A nanobody against a BON domain protein

Our target is a BON domain-containing protein from Actinomycetota: MSDMANTAIDDRASAERVREHADELRAAAHEIGVTDVRLLDNGVVVVHSDDPGYRHVIALVGRARDIVGSYVHVITDDVPAAVGAPPL

Our starting nanobody, numbered sequentially, is: QVQLVESGGGVVQAGGSLRLSCAASGSTFSIYVMAWYRQAPGNVRRLVAAILSDDGITNYEDSVRGRFTISRDNAENTVSLQMNSLKPEDTAIYYCNVTLISRDPYEALESWGQGTQVTVSS

Here is the predicted structure of the unmutated complex.
């Protein structure tokens, strides 16, 4: 299951590509209403969101695609996989 | 074009359990969020539970936390809601919702099921 999700998104942005756009991504996150934006070594962006339906996360995925030029996977900070992600 | 088929609703006594199921079918797409919403008569449709992609990240409305469990079947694009310790206030039409990410064009698309009735009697 988890391996399928990560590998099924083959054109996912690298952590390096995400970092190149850090200022724009932080600004987009602020506009959407998510906070505490972080980045894992595998290019996954971690955010804090109080939206239980993940609508803000979905919005950020769309904005990040436009900013970075490729798919950016976004998760929330309430799972073990998010532990220790440094600030973007 | 995603089609959603819900099942598992019905009538149950307070304290009982039900398991709702929703199968998503269609051609090429990546499902990002699967969720259950509910609507009691005279009220707005409200989120019950959501599961974010294949990562297993979940969220719940406060009133169901600890009683309901959302889960996703990895092979079948099926989301389920296990509802335990049911109360009369859980009576509602339950709707399956999915959000998918299309890759060409890149966009998020939302789809809803037609709903399944859950009635919890005292």
């Amino acid at each position: 299951m988890s391996d399928m999700a990560n590998t099924a998104i083959d054109d996912r942005a690298s952590a390096e590509r995400v970092r190149e756009h850090a200022d724009e991504l932080r600004a987009a996150a602020h506009e959407i209403g998510v906070t505490d934006v972080r980045l894992l070594d595998n290019g996954v962006v971690v955010v804090h969101s109080d939206d239980p339906g993940y609508r803000h996360v979905i919005a950020l995925v769309g904005r990040a695609r436009d900013i970075v030029g490729s798919y950016v996977h976004v998760i929330t900070d309430d799972v073990p996989a998010a532990v220790g992600a440094p600030p973007l | 074009q995603v089609q959603l088929v819900e099942s598992g609703g019905g009538v149950v006594q307070a304290g009982g359990s039900l398991r709702l199921s929703c199968a998503a079918s269609g051609s090429t797409f990546s499902i990002y969020v699967m969720a259950w919403y509910r609507q009691a008569p005279g009220n707005v449709r409200r989120l019950v539970a959501a599961i974010l992609s294949d990562d297993g990240i979940t969220n719940y409305e406060d009133s169901v936390r600890g009683r309901f469990t959302i889960s996703r079947d990895n092979a079948e694009n099926t989301v389920s809601l296990q509802m335990n310790s049911l109360k009369p206030e859980d009576t509602a039409i339950y709707y399956c919702n999915v959000t998918l990410i299309s890759r060409d064009p890149y966009e998020a698309l939302e789809s809803w099921g037609q709903g399944t009735q859950v009635t919890v009697s005292s």

All structures and effects here come from computation, not from experiment.

We begin with A50Y and N59W in the binder's CDR2 and Y106Q in CDR3. According to the structural model, they decrease binding. Neither this mutant nor the start docks convincingly, so contacts cannot say why. The start remains our template, the best design so far.

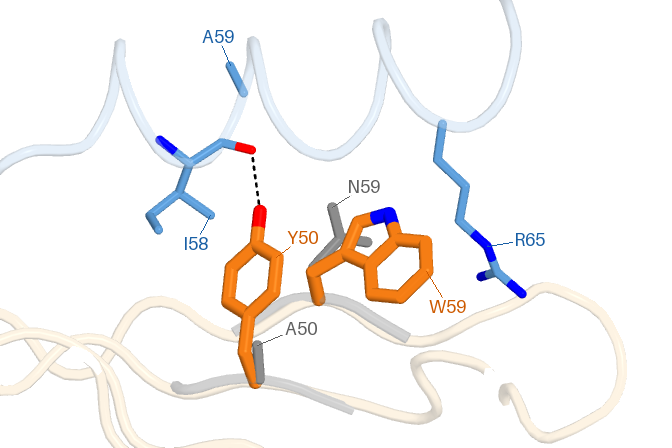
N59W and A50Y near target I58, A59 and R65, old binder overlaid on the new pose, with old side chains gray, new ones orange and target residues blue. Each close-up shows one of several predicted models, with close polar atoms joined by dashes; the description keeps to bonds found in a majority of the models.

Next come I57L in CDR2, with T99E and R103E in CDR3. Think of them as a predicted downgrade. CDR3 becomes more acidic, but we have no reliable pose to interpret.

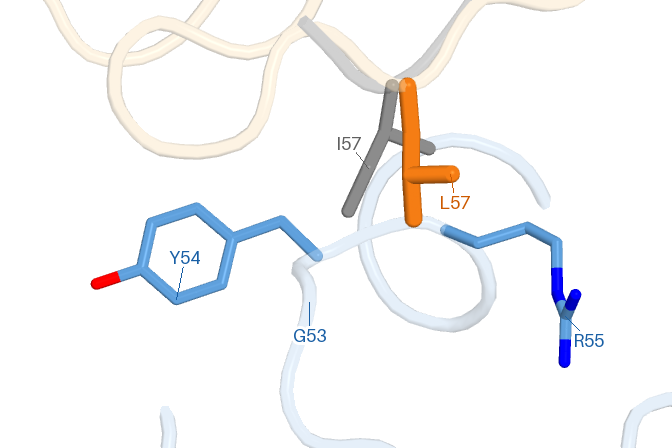
I57L near target G53, Y54 and R55, old binder overlaid on the new pose.

Now take I57R and T99I. The model says they weaken the interface. CDR2 gains a charge and CDR3 a hydrophobic group, and the placement stays uncertain.

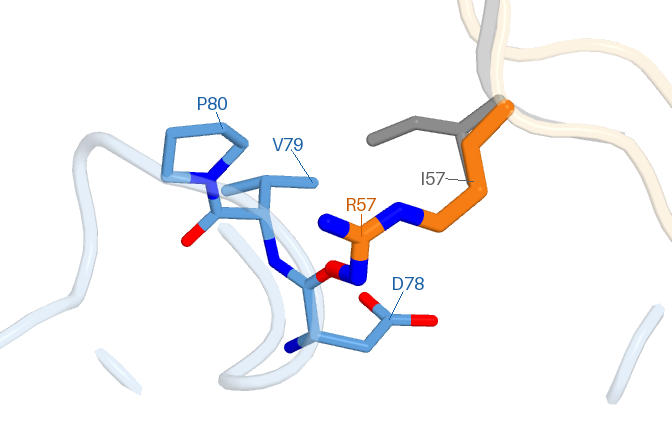
I57R near target D78, V79 and P80, old binder overlaid on the new pose.

With I57G and T58F in CDR2, the structural model predicts a large increase in binding. A defined pose appears, with both residues making backbone hydrogen bonds to target Y54. Glycine may let the loop approach more closely, though we cannot separate the two mutations. This becomes the template.

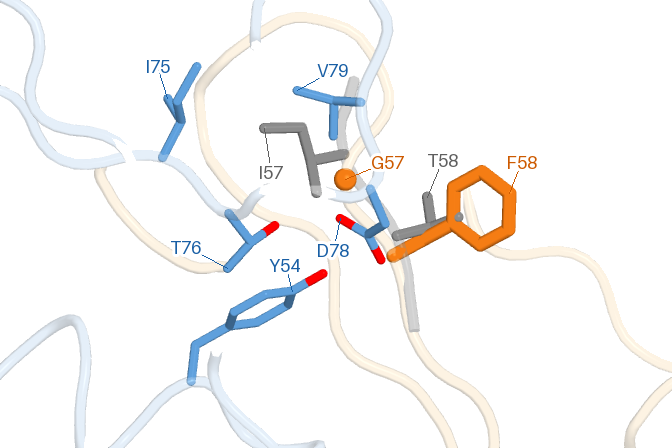
I57G and T58F near target Y54, I75 and V79.

Consider F29S in CDR1, with R103I and P105G in CDR3. Think of these as a major predicted downgrade. The old residues only graze the target, at A5 and N6, S2, and R65 respectively, yet the pose becomes unreliable. Perhaps the phenylalanine or proline holds its loop in shape.

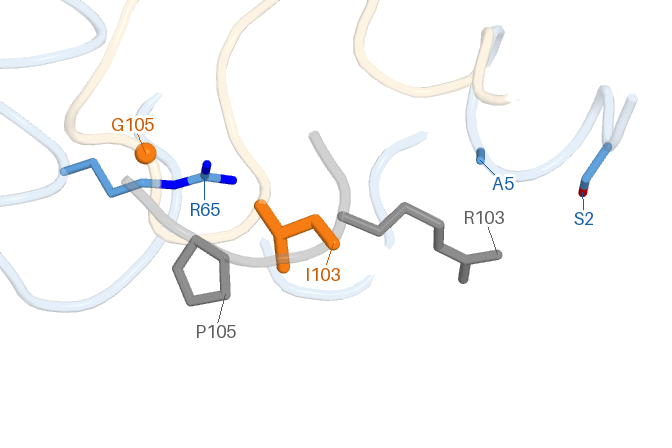
R103I and P105G near target S2, A5 and R65, mutant overlaid on the template's pose.

Back in CDR2, we have D55G and F58T. The model says they greatly weaken the interface. Position 55 still brushes target V79, and threonine keeps the backbone bond to target Y54. The pose shifts, however: binder N59 gains packing on that tyrosine, while binder L52 leaves target I75. The backbone bond alone seems insufficient.

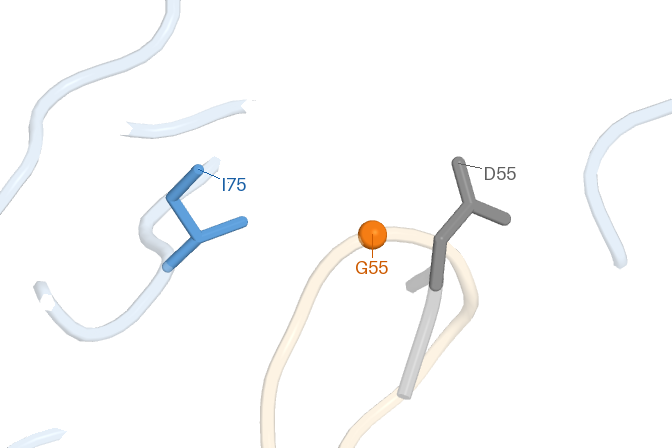
D55G near target I75.

Then come A50T, F58W and R103T. According to the structural model, binding drops sharply, despite new contacts. T50 bonds to the backbone of target P52, T103 packs against target A8, I9 and Y71, and binder D54 forms a salt bridge with target R12. Binder Y106 also reaches target V61. But the shifted pose costs binder N59 its bond to P52 and binder L52 its contact with I75, which may matter more.

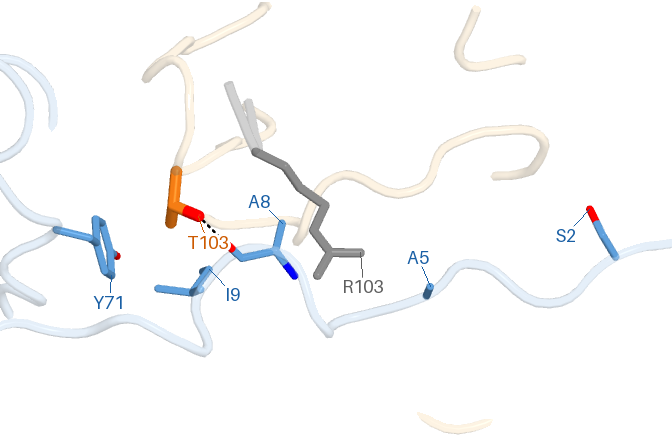
R103T near target A8, I9 and Y71.

Think of N59V with S102Q as a steep step down in predicted binding. Binder N59 hydrogen-bonds to target Y54 and the backbone of target P52, which a valine side chain cannot do. Since S102 has no steady contact, I suspect position 59 for the loss of a dependable pose.

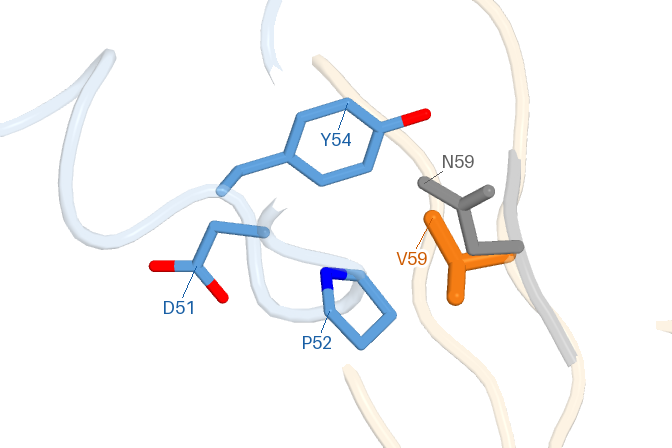
N59V near target D51, P52 and Y54, mutant overlaid on the template's pose.

In CDR1 we try I31S and V33M. The model says the interface is much weaker. Neither residue at 31 touches the target steadily. V33 rests against target Y54 and I58, whereas methionine keeps only I58, and the binder shifts, pulling its L52 off target I75. The compact valine probably fits better.

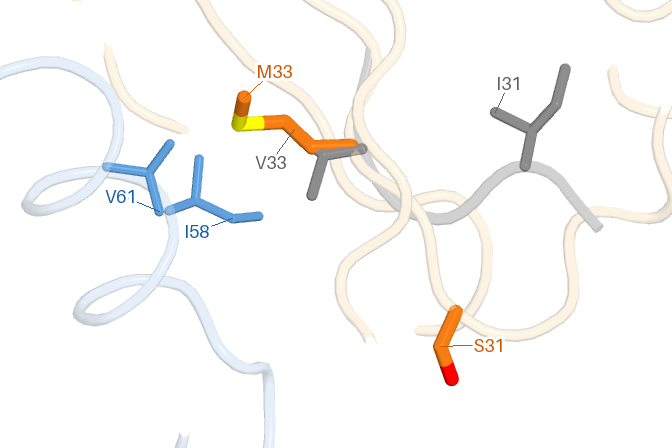
V33M and I31S near target I58 and V61, old binder overlaid on the new pose.

Now Y32N and P105F. According to the structural model, they decrease binding substantially. Binder Y32 lies against target V57, I58, V61 and H73 and bonds to the backbone of V74. Asparagine offers only a bond to target Y71, likely a poor trade for a ring covering a hydrophobic patch. F105, meanwhile, loses proline's light touch on target R65.

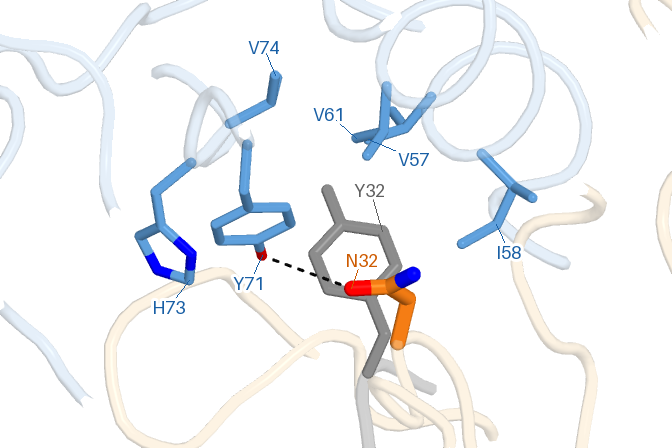
Y32N near target V57, I58, V61, Y71, H73 and V74.

Take A50D, L52M and E107R, and think of them as a large predicted downgrade. No trustworthy pose remains. In the template, binder A50 and L52 both lean on target Y54, and burying a charge there is plausibly costly. Binder E107 also sits just within reach of target R65, which could repel an arginine.

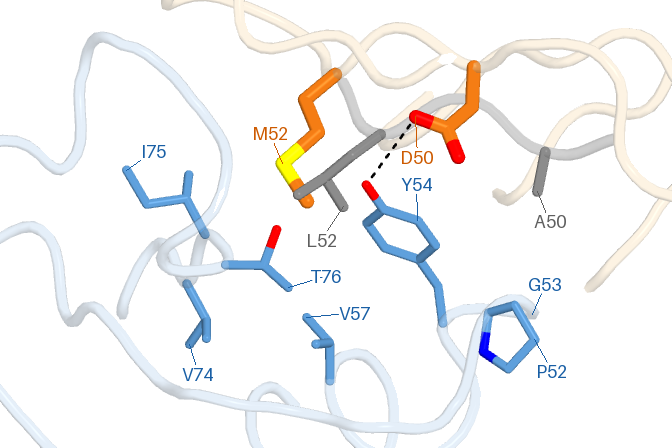
L52M and A50D near target P52, Y54 and I75.

For G57I, S102T and Y106W, the model says the interface weakens severely. Position 57 bonded to target Y54 and position 106 packed against target R65, but now the docking is uncertain. Restoring isoleucine may crowd CDR2, although the bulkier tryptophan could also contribute.

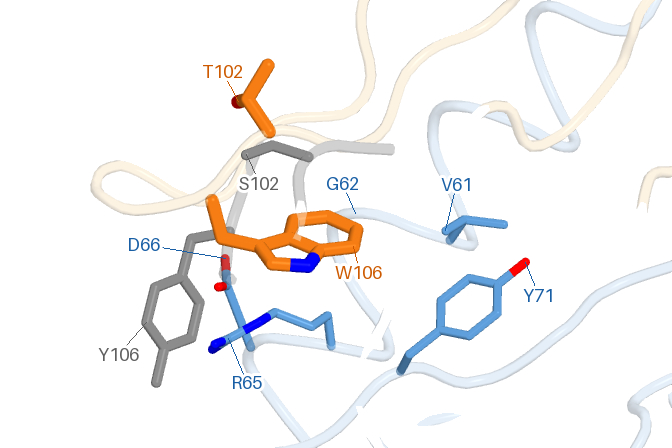
Y106W and S102T near target V61, R65 and Y71.

Next are S30W, N59W and E107D. According to the structural model, binding falls a long way. W30 extends serine's contact with target I9 to T7, Y71 and H73, while D107 loses its faint contact with target R65. W59 still packs on target P52 but forfeits both hydrogen bonds, again suggesting that asparagine matters.

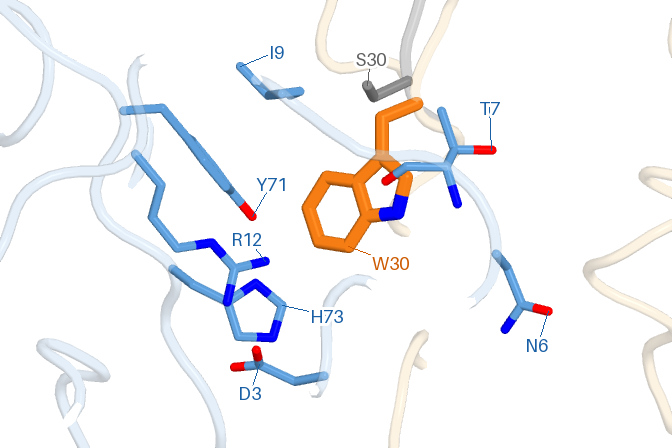
S30W near target T7, I9, Y71 and H73.

Think of F29A with Y106D as a heavy loss in predicted binding. You might expect aspartate to pair with target R65, but it removes the ring that packed there, and no convincing pose survives. Shrinking binder F29 may also unsettle CDR1.

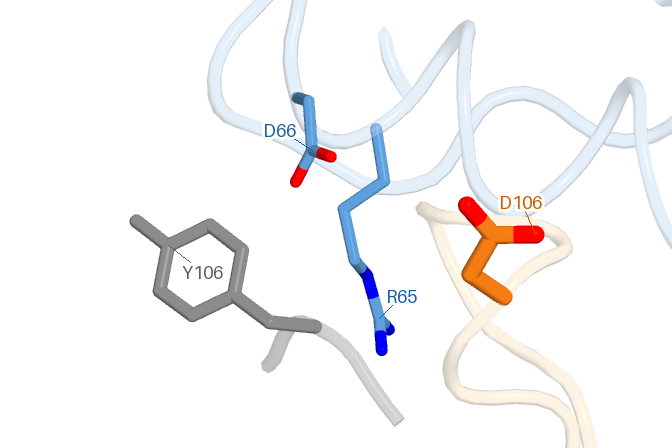
Y106D near target R65 and D66, mutant overlaid on the template's pose.

Now G57S, I101F and P105L. The model says they weaken the interface considerably. All three lose their target contacts, with Y54, Y71 and R65 respectively. As the pose moves, binder Y32, L47 and L52 slip off target I58, P52 and I75. The larger side chains may not fit this arrangement.

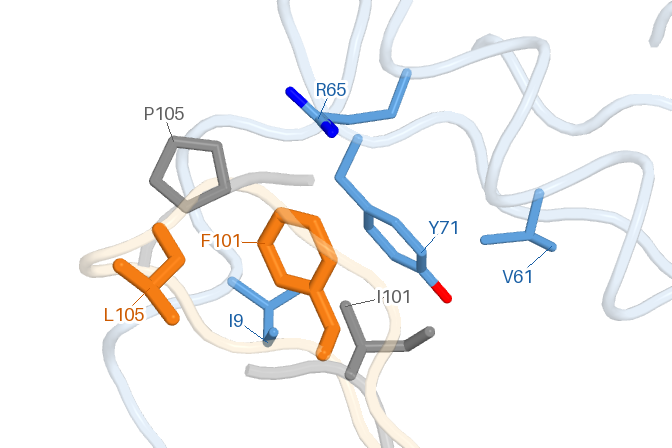
I101F and P105L near target V61, R65 and Y71.

Here are L52I, D55G and R103I. According to the structural model, they increase binding. I52 keeps target Y54 but gives up I75, so that contact appears dispensable. G55 brushes target V79 and P80. I103 replaces arginine's glancing contact with target S2 by packing on M1 and M4, whose methionines suit a hydrophobic partner. The pose adjusts: binder D54 bonds to target H73 and packs on V79, and binder Y106 reaches target V61. D55G and R103I each appeared in a losing mutant, so their companions evidently matter. This becomes the template.

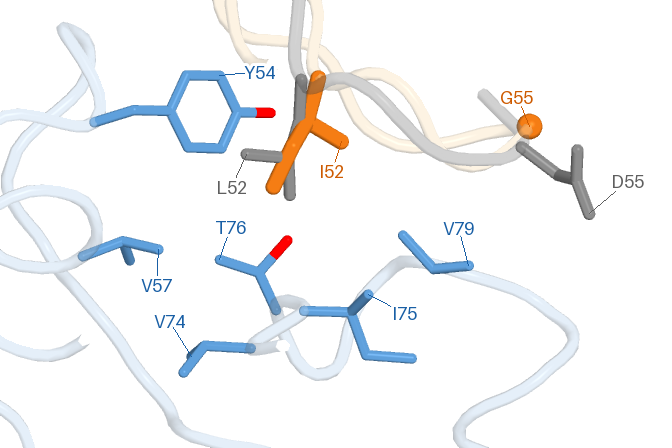
L52I and D55G near target Y54, I75 and V79.

That is our best design, carrying L52I, D55G, I57G, T58F and R103I. Its modelled interface is confident, and it is predicted to bind far better than the start: QVQLVESGGGVVQAGGSLRLSCAASGSTFSIYVMAWYRQAPGNVRRLVAAIISDGGGFNYEDSVRGRFTISRDNAENTVSLQMNSLKPEDTAIYYCNVTLISIDPYEALESWGQGTQVTVSS

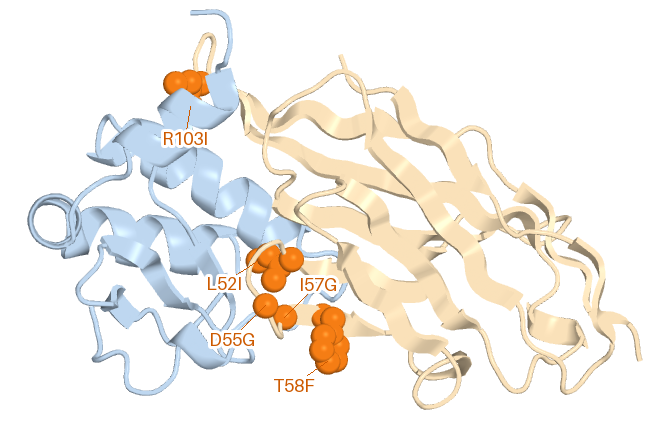
The final complex, with the target pale blue, the binder pale orange and side chains that differ from the start as orange spheres.

So what does this target want? Around its P52 and Y54, the predictions favor compact nonpolar residues at binder positions 33, 50 and 52, backbone bonds from G57 and F58, and a hydrogen-bonding asparagine at 59. Against the target helix spanning V57 to R65, they favor tyrosines at binder 32 and 106 and isoleucine at 101, with another isoleucine at 103 for the target's N-terminal methionines. Polar contacts complete the modelled site: binder Y37 and E110 engage target R55, and binder D54 engages target H73.

The predictions argue against enlarging binder positions 33, 50 or 57, trading either tyrosine for a small polar residue, and disturbing F29 or P105. Since the mutations always come in groups, treat each preference as an inference.